# Fitting a minibinder to a DUF523 domain

How does a small protein grip a surface where exposed backbone, nonpolar side chains and arginines lie side by side? Backbone groups need hydrogen-bond partners when they lose their water, nonpolar patches need a close fit, and charges are costly to bury. This site on a DUF523 domain-containing protein from Actinomycetota poses all three problems.

The target sequence is: MDAATGADDDRPSGPVPEGGAPFLMSACLAGTRCAYDGGAAKEEVAPAADARVRLVCPEVMGGLPTPRDRAEIVGGDGFDVLDGRARVLTQRGEDVTEEYLAGARRTLRIARATGAAGAVLQDYSPSCGCRQISDGTFRRNRVAGQGVTAALLLRNGFRVVAHHEYDASAPFPPDPATPRA

The starting design is a 94-residue minibinder: GEKIFLLIDDKWEEVEVLSKSKDSLKIKIADIIFDVKIDSKRNAKVVGKDKKGKKKSKSFYAKDPDSLLYIVNHISVVLAQFGLNAEYIKVEPN

A model of the two together, with the target as the first chain:
Amino acid sequence: MDAATGADDDRPSGPVPEGGAPFLMSACLAGTRCAYDGGAAKEEVAPAADARVRLVCPEVMGGLPTPRDRAEIVGGDGFDVLDGRARVLTQRGEDVTEEYLAGARRTLRIARATGAAGAVLQDYSPSCGCRQISDGTFRRNRVAGQGVTAALLLRNGFRVVAHHEYDASAPFPPDPATPRA
Amino acid sequence: GEKIFLLIDDKWEEVEVLSKSKDSLKIKIADIIFDVKIDSKRNAKVVGKDKKGKKKSKSFYAKDPDSLLYIVNHISVVLAQFGLNAEYIKVEPN
């Protein structure tokens, strides 16, 4: 290495790390025990170290403990929560909407700061659900819709992929699907 | 080895390895000291303690217990419990 060129190490290269651009991943998908019940998701989604991955847990980042009472969106989906038309309630009736919104906003800040290509999120959750969520009856009935974090990311132009759609052997992000309102 | 940095509140914070053994790791990030213990079944527990003695912890399954980067990614969730969000992780050669 030429010592005279050591001063240009502060120039951003612009190229992404090996394996592509950074992307966000729900931490429970990578084995972090941060889900409401104190567990993690299936381990097959993130089988090894991947320098592109940035782990997020919007519920924890919004101030919620582990474990915590299970919650559902009541009165709509995550877009309705963002717009003030719906709430996130626990099964005991506690309103945790502000914690969900705070976590979603922190997740968006990370997505912007990292230049994330998108996010791989735990589907079905009131925060990270990106294809389906619970319907607010606390009977675990699934309906089409987005969680609060997924909705905020989508509204701000970020790609969102459900955990069951993620293929670690393929480039990320995948080809875009038809936009969903 | 390689140096790892996290971008926290517009400041690059270096991950400083304080000690390492087969079953444990102690590191410092942004004035928080993290003790990581990994058992024989790859259950890891991370305890972070700030300079005021405030403690936060999380456990995870350590799919890659020998990768500092992998462990640091999980520690970023514990940093969030302190209100510190790691916005980017950068790896540099030493």

Each variant is made from the best design so far, the incumbent, and compared with it. All structures and outcomes here are computed predictions, untested by experiment.

## 1. N73Y

Is N73Y a good or a bad idea for binding? A bad one: predicted binding drops sharply.

Asn73, in the binder's first helix, hydrogen-bonds to the backbone of target Val53 and Leu55 and rests against Leu55. With tyrosine, the complex cannot be modelled reliably. The large ring probably cannot reproduce the compact amide's bonds, and Asn73 stays.

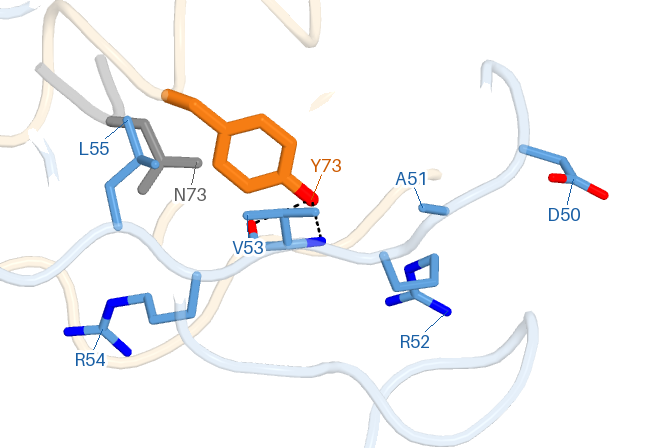
N73Y is shown with the old side chain gray, the new one orange, and target residues including Val53, Arg54 and Leu55 blue. These views use one predicted model apiece and draw its polar contacts as dashes; the discussion ignores those that don't recur across predictions.

## 2. H74N

Does H74N improve or worsen binding to the target? It is predicted to worsen it greatly.

The binder's neighboring His74 nestles against target Ala30, Gly31, Thr32 and Leu55, hydrogen-bonding to Thr32 and the Ala30 backbone. The asparagine variant has no dependable placement. Asparagine can form hydrogen bonds too, but may lack the ring's reach and packing surface.

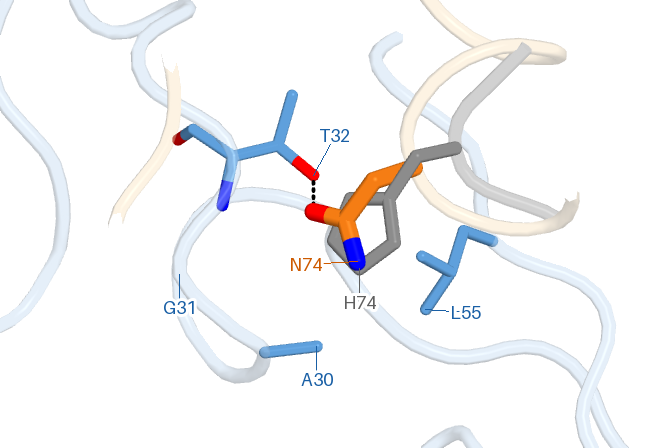
H74N is shown among target Ala30, Gly31, Thr32 and Leu55.

## 3. H74L

Is H74L expected to increase affinity for the target? No, a large decrease is expected.

Leucine offers bulk but cannot make histidine's side-chain hydrogen bonds, and the binder's placement is again uncertain. Together, the two substitutions suggest that this spot needs both the shape and the polarity of histidine. The incumbent keeps His74.

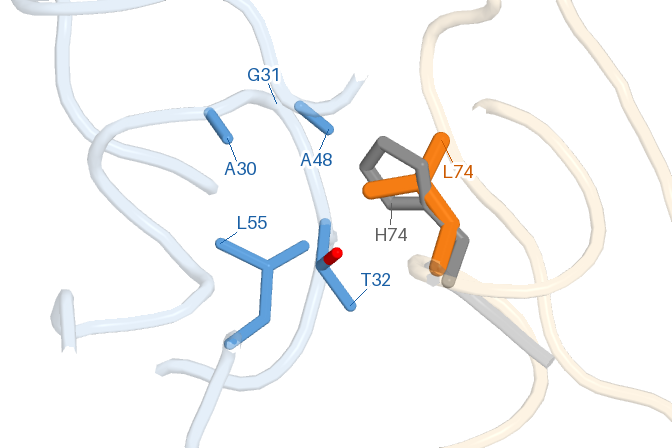
H74L is shown near target Ala30, Gly31, Thr32, Ala48 and Leu55.

## 4. E87Q

Would the E87Q variant be expected to bind less well than the incumbent? Yes, weaker binding is predicted.

Glu87, on the binder's eighth strand, forms a salt bridge with target Arg109 and touches Ala113. Glutamine keeps the shape without the charge. Losing that attraction may matter in this design, but there is no trustworthy structure of the variant to confirm it. Glu87 stays.

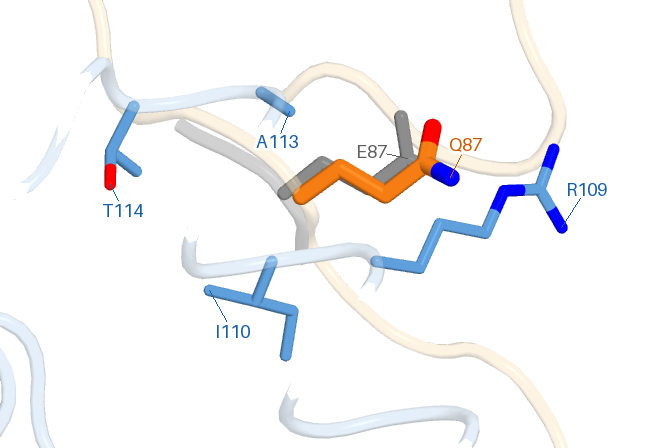
E87Q is shown beside target Arg109, Ile110, Ala113 and Thr114.

## 5. K58M

If K58M goes into the binder, is the complex more or less stable? Much more stable, according to the prediction.

Lys58, on the binder's seventh strand, lies against target Thr32 and Cys34 and hydrogen-bonds to Thr66. Methionine keeps the packing and gives up the bond, plausibly covering the patch without the cost of stripping water from a charge. Elsewhere, binder Tyr70 loses its bond to the target's Ala30 backbone, and binder Glu87 its contact with target Ala113. K58M is carried forward.

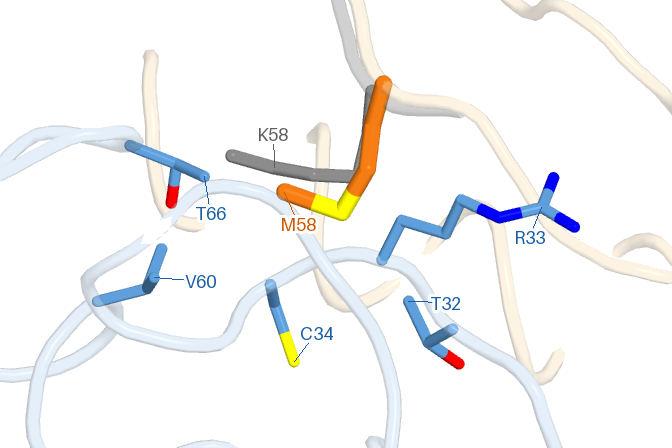
K58M is shown with target Thr32, Arg33, Cys34, Val60 and Thr66.

## 6. K63P

Is K63P a good or a bad idea for binding? A bad one: predicted binding falls.

From a binder loop, Lys63 hydrogen-bonds to the backbone of target Ala46 and touches Ala48. Proline retains only the Ala48 contact. Either the missing bond or a more constrained loop could be responsible, and Lys63 remains.

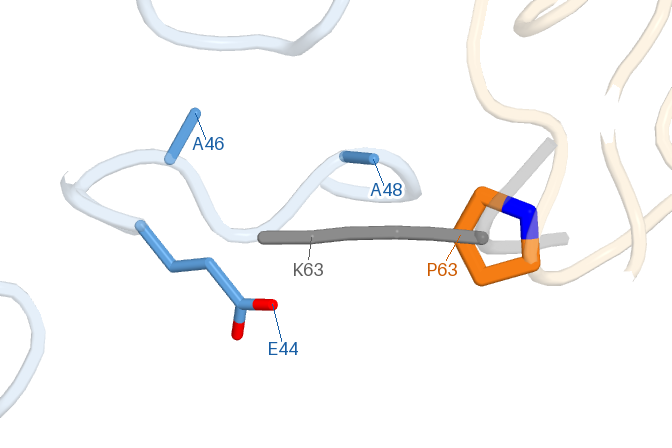
K63P is shown near target Glu44, Ala46 and Ala48.

## 7. Y88Q

Does Y88Q improve or worsen binding? It is predicted to improve it.

Tyr88, on the binder's eighth strand, hydrogen-bonds to the backbone of target Gly14 and leans on Gly14, Ala113 and Thr114. Glutamine touches only Ala113, and binder Trp12 also parts from target Pro12. These lost contacts do not explain the gain. Y88Q joins K58M in the incumbent.

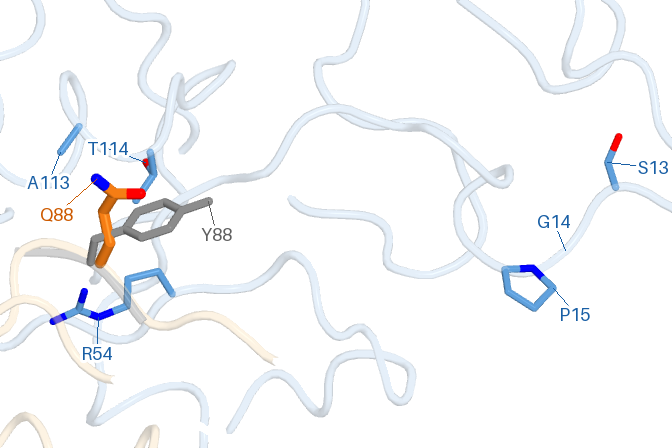
Y88Q is shown with target residues including Gly14, Ala113 and Thr114.

## 8. N85A

Is N85A expected to raise affinity? No, a decrease is expected.

Asn85, in a binder loop, rests against target Arg106. Alanine does too, and binder Asp64 gains a contact with target Ala48. The contacts offer no clear cause, although a polar amide may suit the loop or the nearby arginine better than a methyl group does. Asn85 is retained.

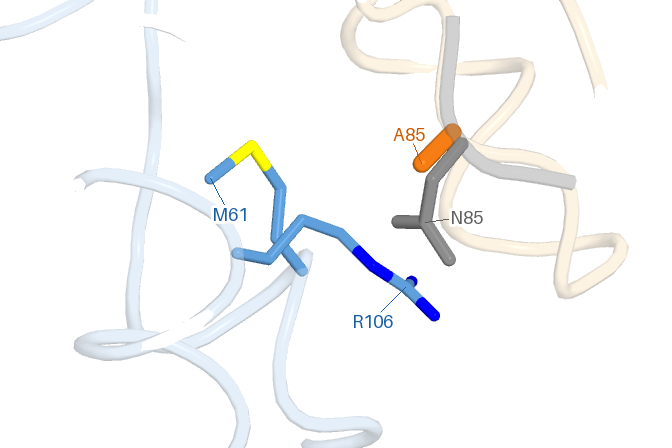
N85A is shown beside target Met61 and Arg106.

## 9. N43Y

Would weaker binding be expected from N43Y than from the incumbent? Yes, predicted binding is weaker.

Asn43, on the binder's sixth strand, hydrogen-bonds to target Arg33, whereas tyrosine merely lies against it. Binder Val77 gains contacts with target Ala27 and Leu55, but the added packing apparently fails to repay the lost bond. Asn43 stays.

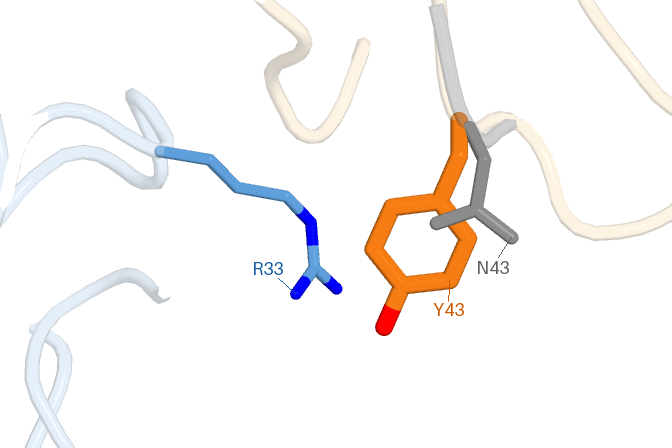
N43Y is shown next to target Arg33.

## 10. M58E

With M58E in the binder, is the complex more or less stable? It is predicted to be far less stable.

Binder Met58 covers target Thr32 and Cys34. Glutamate keeps Cys34, loses Thr32 and hydrogen-bonds to Thr66, as lysine does. Side chains of either charge thus make that bond yet fare much worse than methionine, which suggests a preference for an uncharged, nonpolar group. Met58 stays.

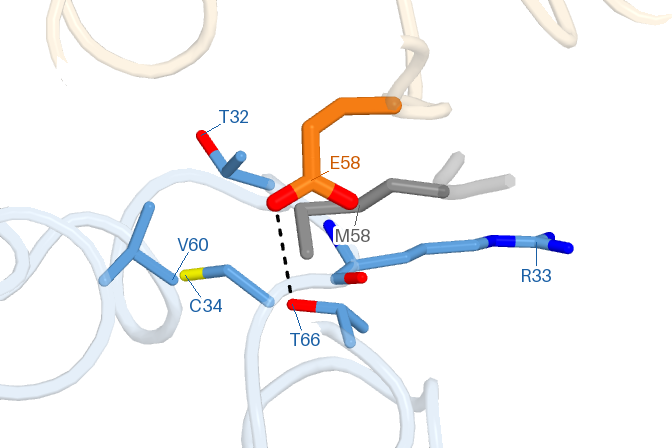
M58E is shown with target Thr32, Arg33, Cys34, Val60 and Thr66.

## 11. A80I

Is A80I a good or a bad idea for binding? Neither, really: predicted binding holds about steady.

Ala80, in the binder's first helix, touches target Met61, and isoleucine reaches Arg106 as well. Binder Ser76 gains a hydrogen bond to target Arg54, and binder Val77 meets target Leu55 and Cys57. However, binder Met58 leaves target Thr32 and Cys34, so gains and losses may cancel. The incumbent keeps Ala80.

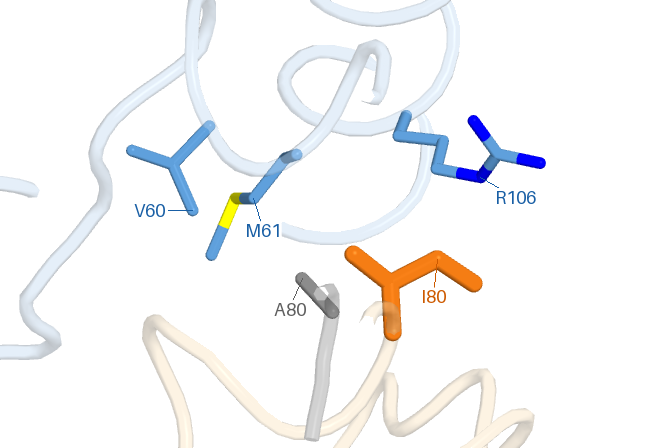
A80I is shown near target Val60, Met61 and Arg106.

## 12. S59T

Does S59T improve or worsen binding? Neither; it looks neutral in the prediction.

Ser59, on the binder's seventh strand, touches target Arg33 and pairs with it backbone to backbone. Threonine preserves that pairing and trades the packing for a further hydrogen bond to Arg33. The main chain probably matters most here, and Ser59 remains.

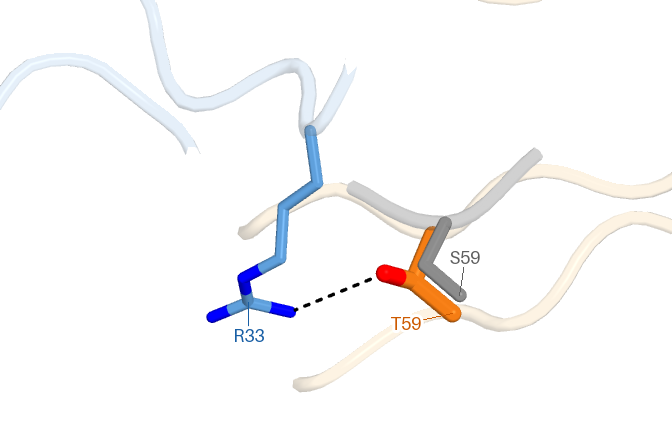
S59T is shown alongside target Arg33.

## 13. E87M

Is E87M expected to increase affinity? No, little change is expected.

In the incumbent, Glu87 forms its salt bridge with target Arg109 and again touches Ala113. Methionine instead lies along target Arg109 and Ile110, while binder Asn85 loses contact with target Arg106. Nonpolar packing seems able to replace the charge pair, but the mutation is not adopted.

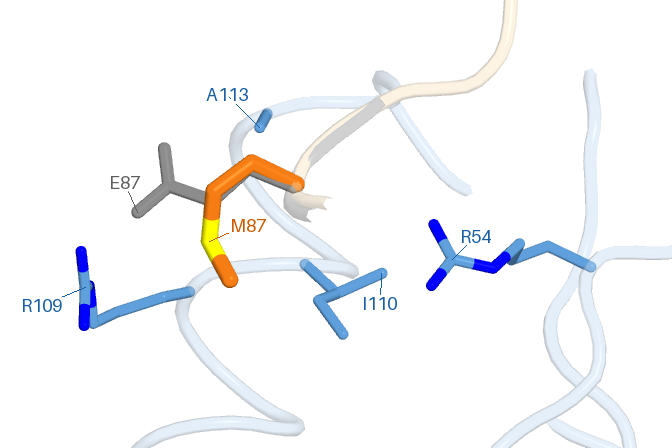
E87M is shown among target Arg54, Arg109, Ile110 and Ala113.

## 14. E87I

Would the E87I variant be expected to bind less well than the incumbent? No, comparable binding is predicted.

Isoleucine also gives up the salt bridge, resting against target Arg109 and making a backbone hydrogen bond with target Arg54. Charge therefore looks dispensable in this incumbent. Glutamine's setback could reflect poorer packing or the earlier design in which it is tested. Glu87 stays.

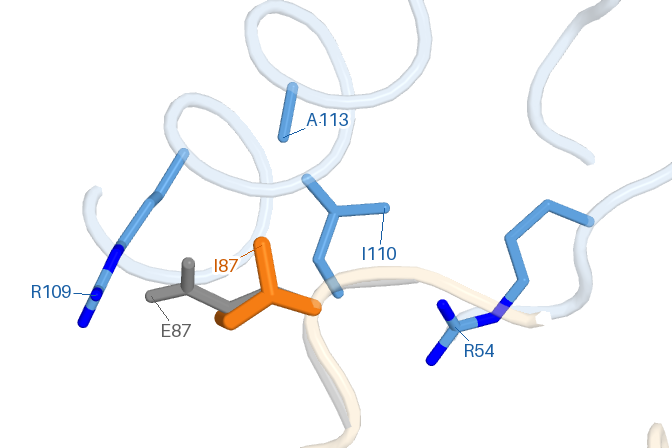
E87I is shown near target Arg54, Arg109, Ile110 and Ala113, with the old binder superimposed on the new pose.

## 15. S76M

If S76M goes into the binder, is the complex more or less stable? Much less stable, as modelled.

Ser76, in the binder's first helix, only grazes target Arg54 and Leu55. Methionine makes fuller contact with Arg54, which does not itself explain the loss. Its bulk may disturb how the helix sits against this target strand. Ser76 is kept.

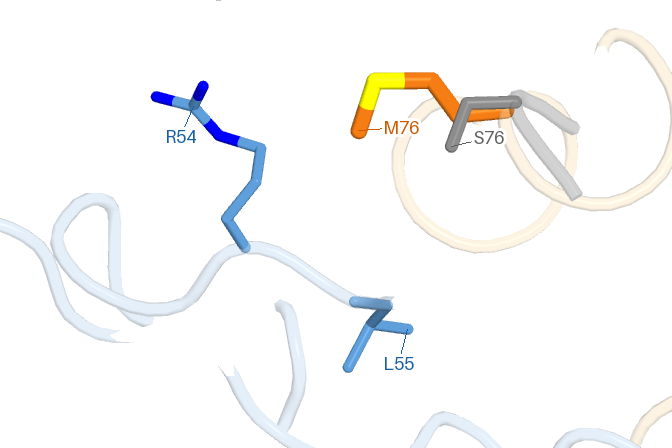
S76M is shown beside target Arg54 and Leu55.

## The resulting design and what the target wants

The best design carries K58M/Y88Q. It is predicted to bind far better than the start, and its interface is modelled with confidence.

Its sequence is: GEKIFLLIDDKWEEVEVLSKSKDSLKIKIADIIFDVKIDSKRNAKVVGKDKKGKKKSMSFYAKDPDSLLYIVNHISVVLAQFGLNAEQIKVEPN

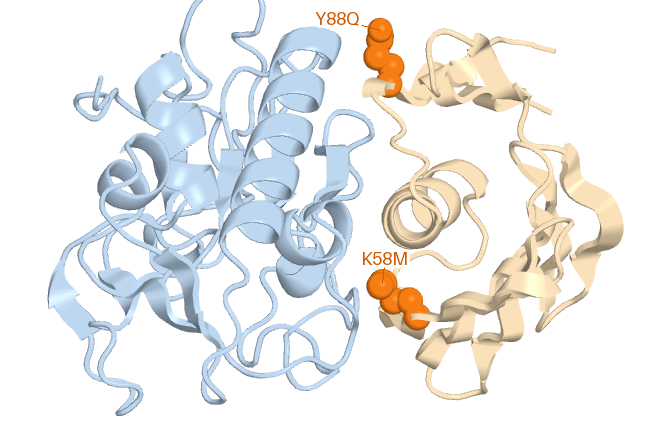
The final complex shows the target in pale blue and the binder in pale orange, with the K58M/Y88Q side chains as orange spheres.

The predictions favor a binder that satisfies the target's exposed backbone. Binder Ser59 and Tyr61 pair their main chains with target Arg33 and Gly31, and threonine also serves at 59. In the binder's helix, a compact amide at 73 bonds to target Val53 and Leu55, while histidine at 74 combines packing with a bond to target Thr32.

Around this core, they favor nonpolar methionine at binder position 58, over target Thr32 and Cys34, and glutamine over tyrosine at binder position 88. Asparagine is preferred at binder positions 43 and 85, each facing a target arginine. The binder has more freedom at 80, which accepts alanine or isoleucine, and at 87, where glutamate, methionine and isoleucine fare alike.

Above all, the predictions favor avoiding a charge at binder position 58, bulky replacements at 73 or 76, and the loss of histidine at 74. They also count against proline at 63 and, at least in the starting design, glutamine at 87.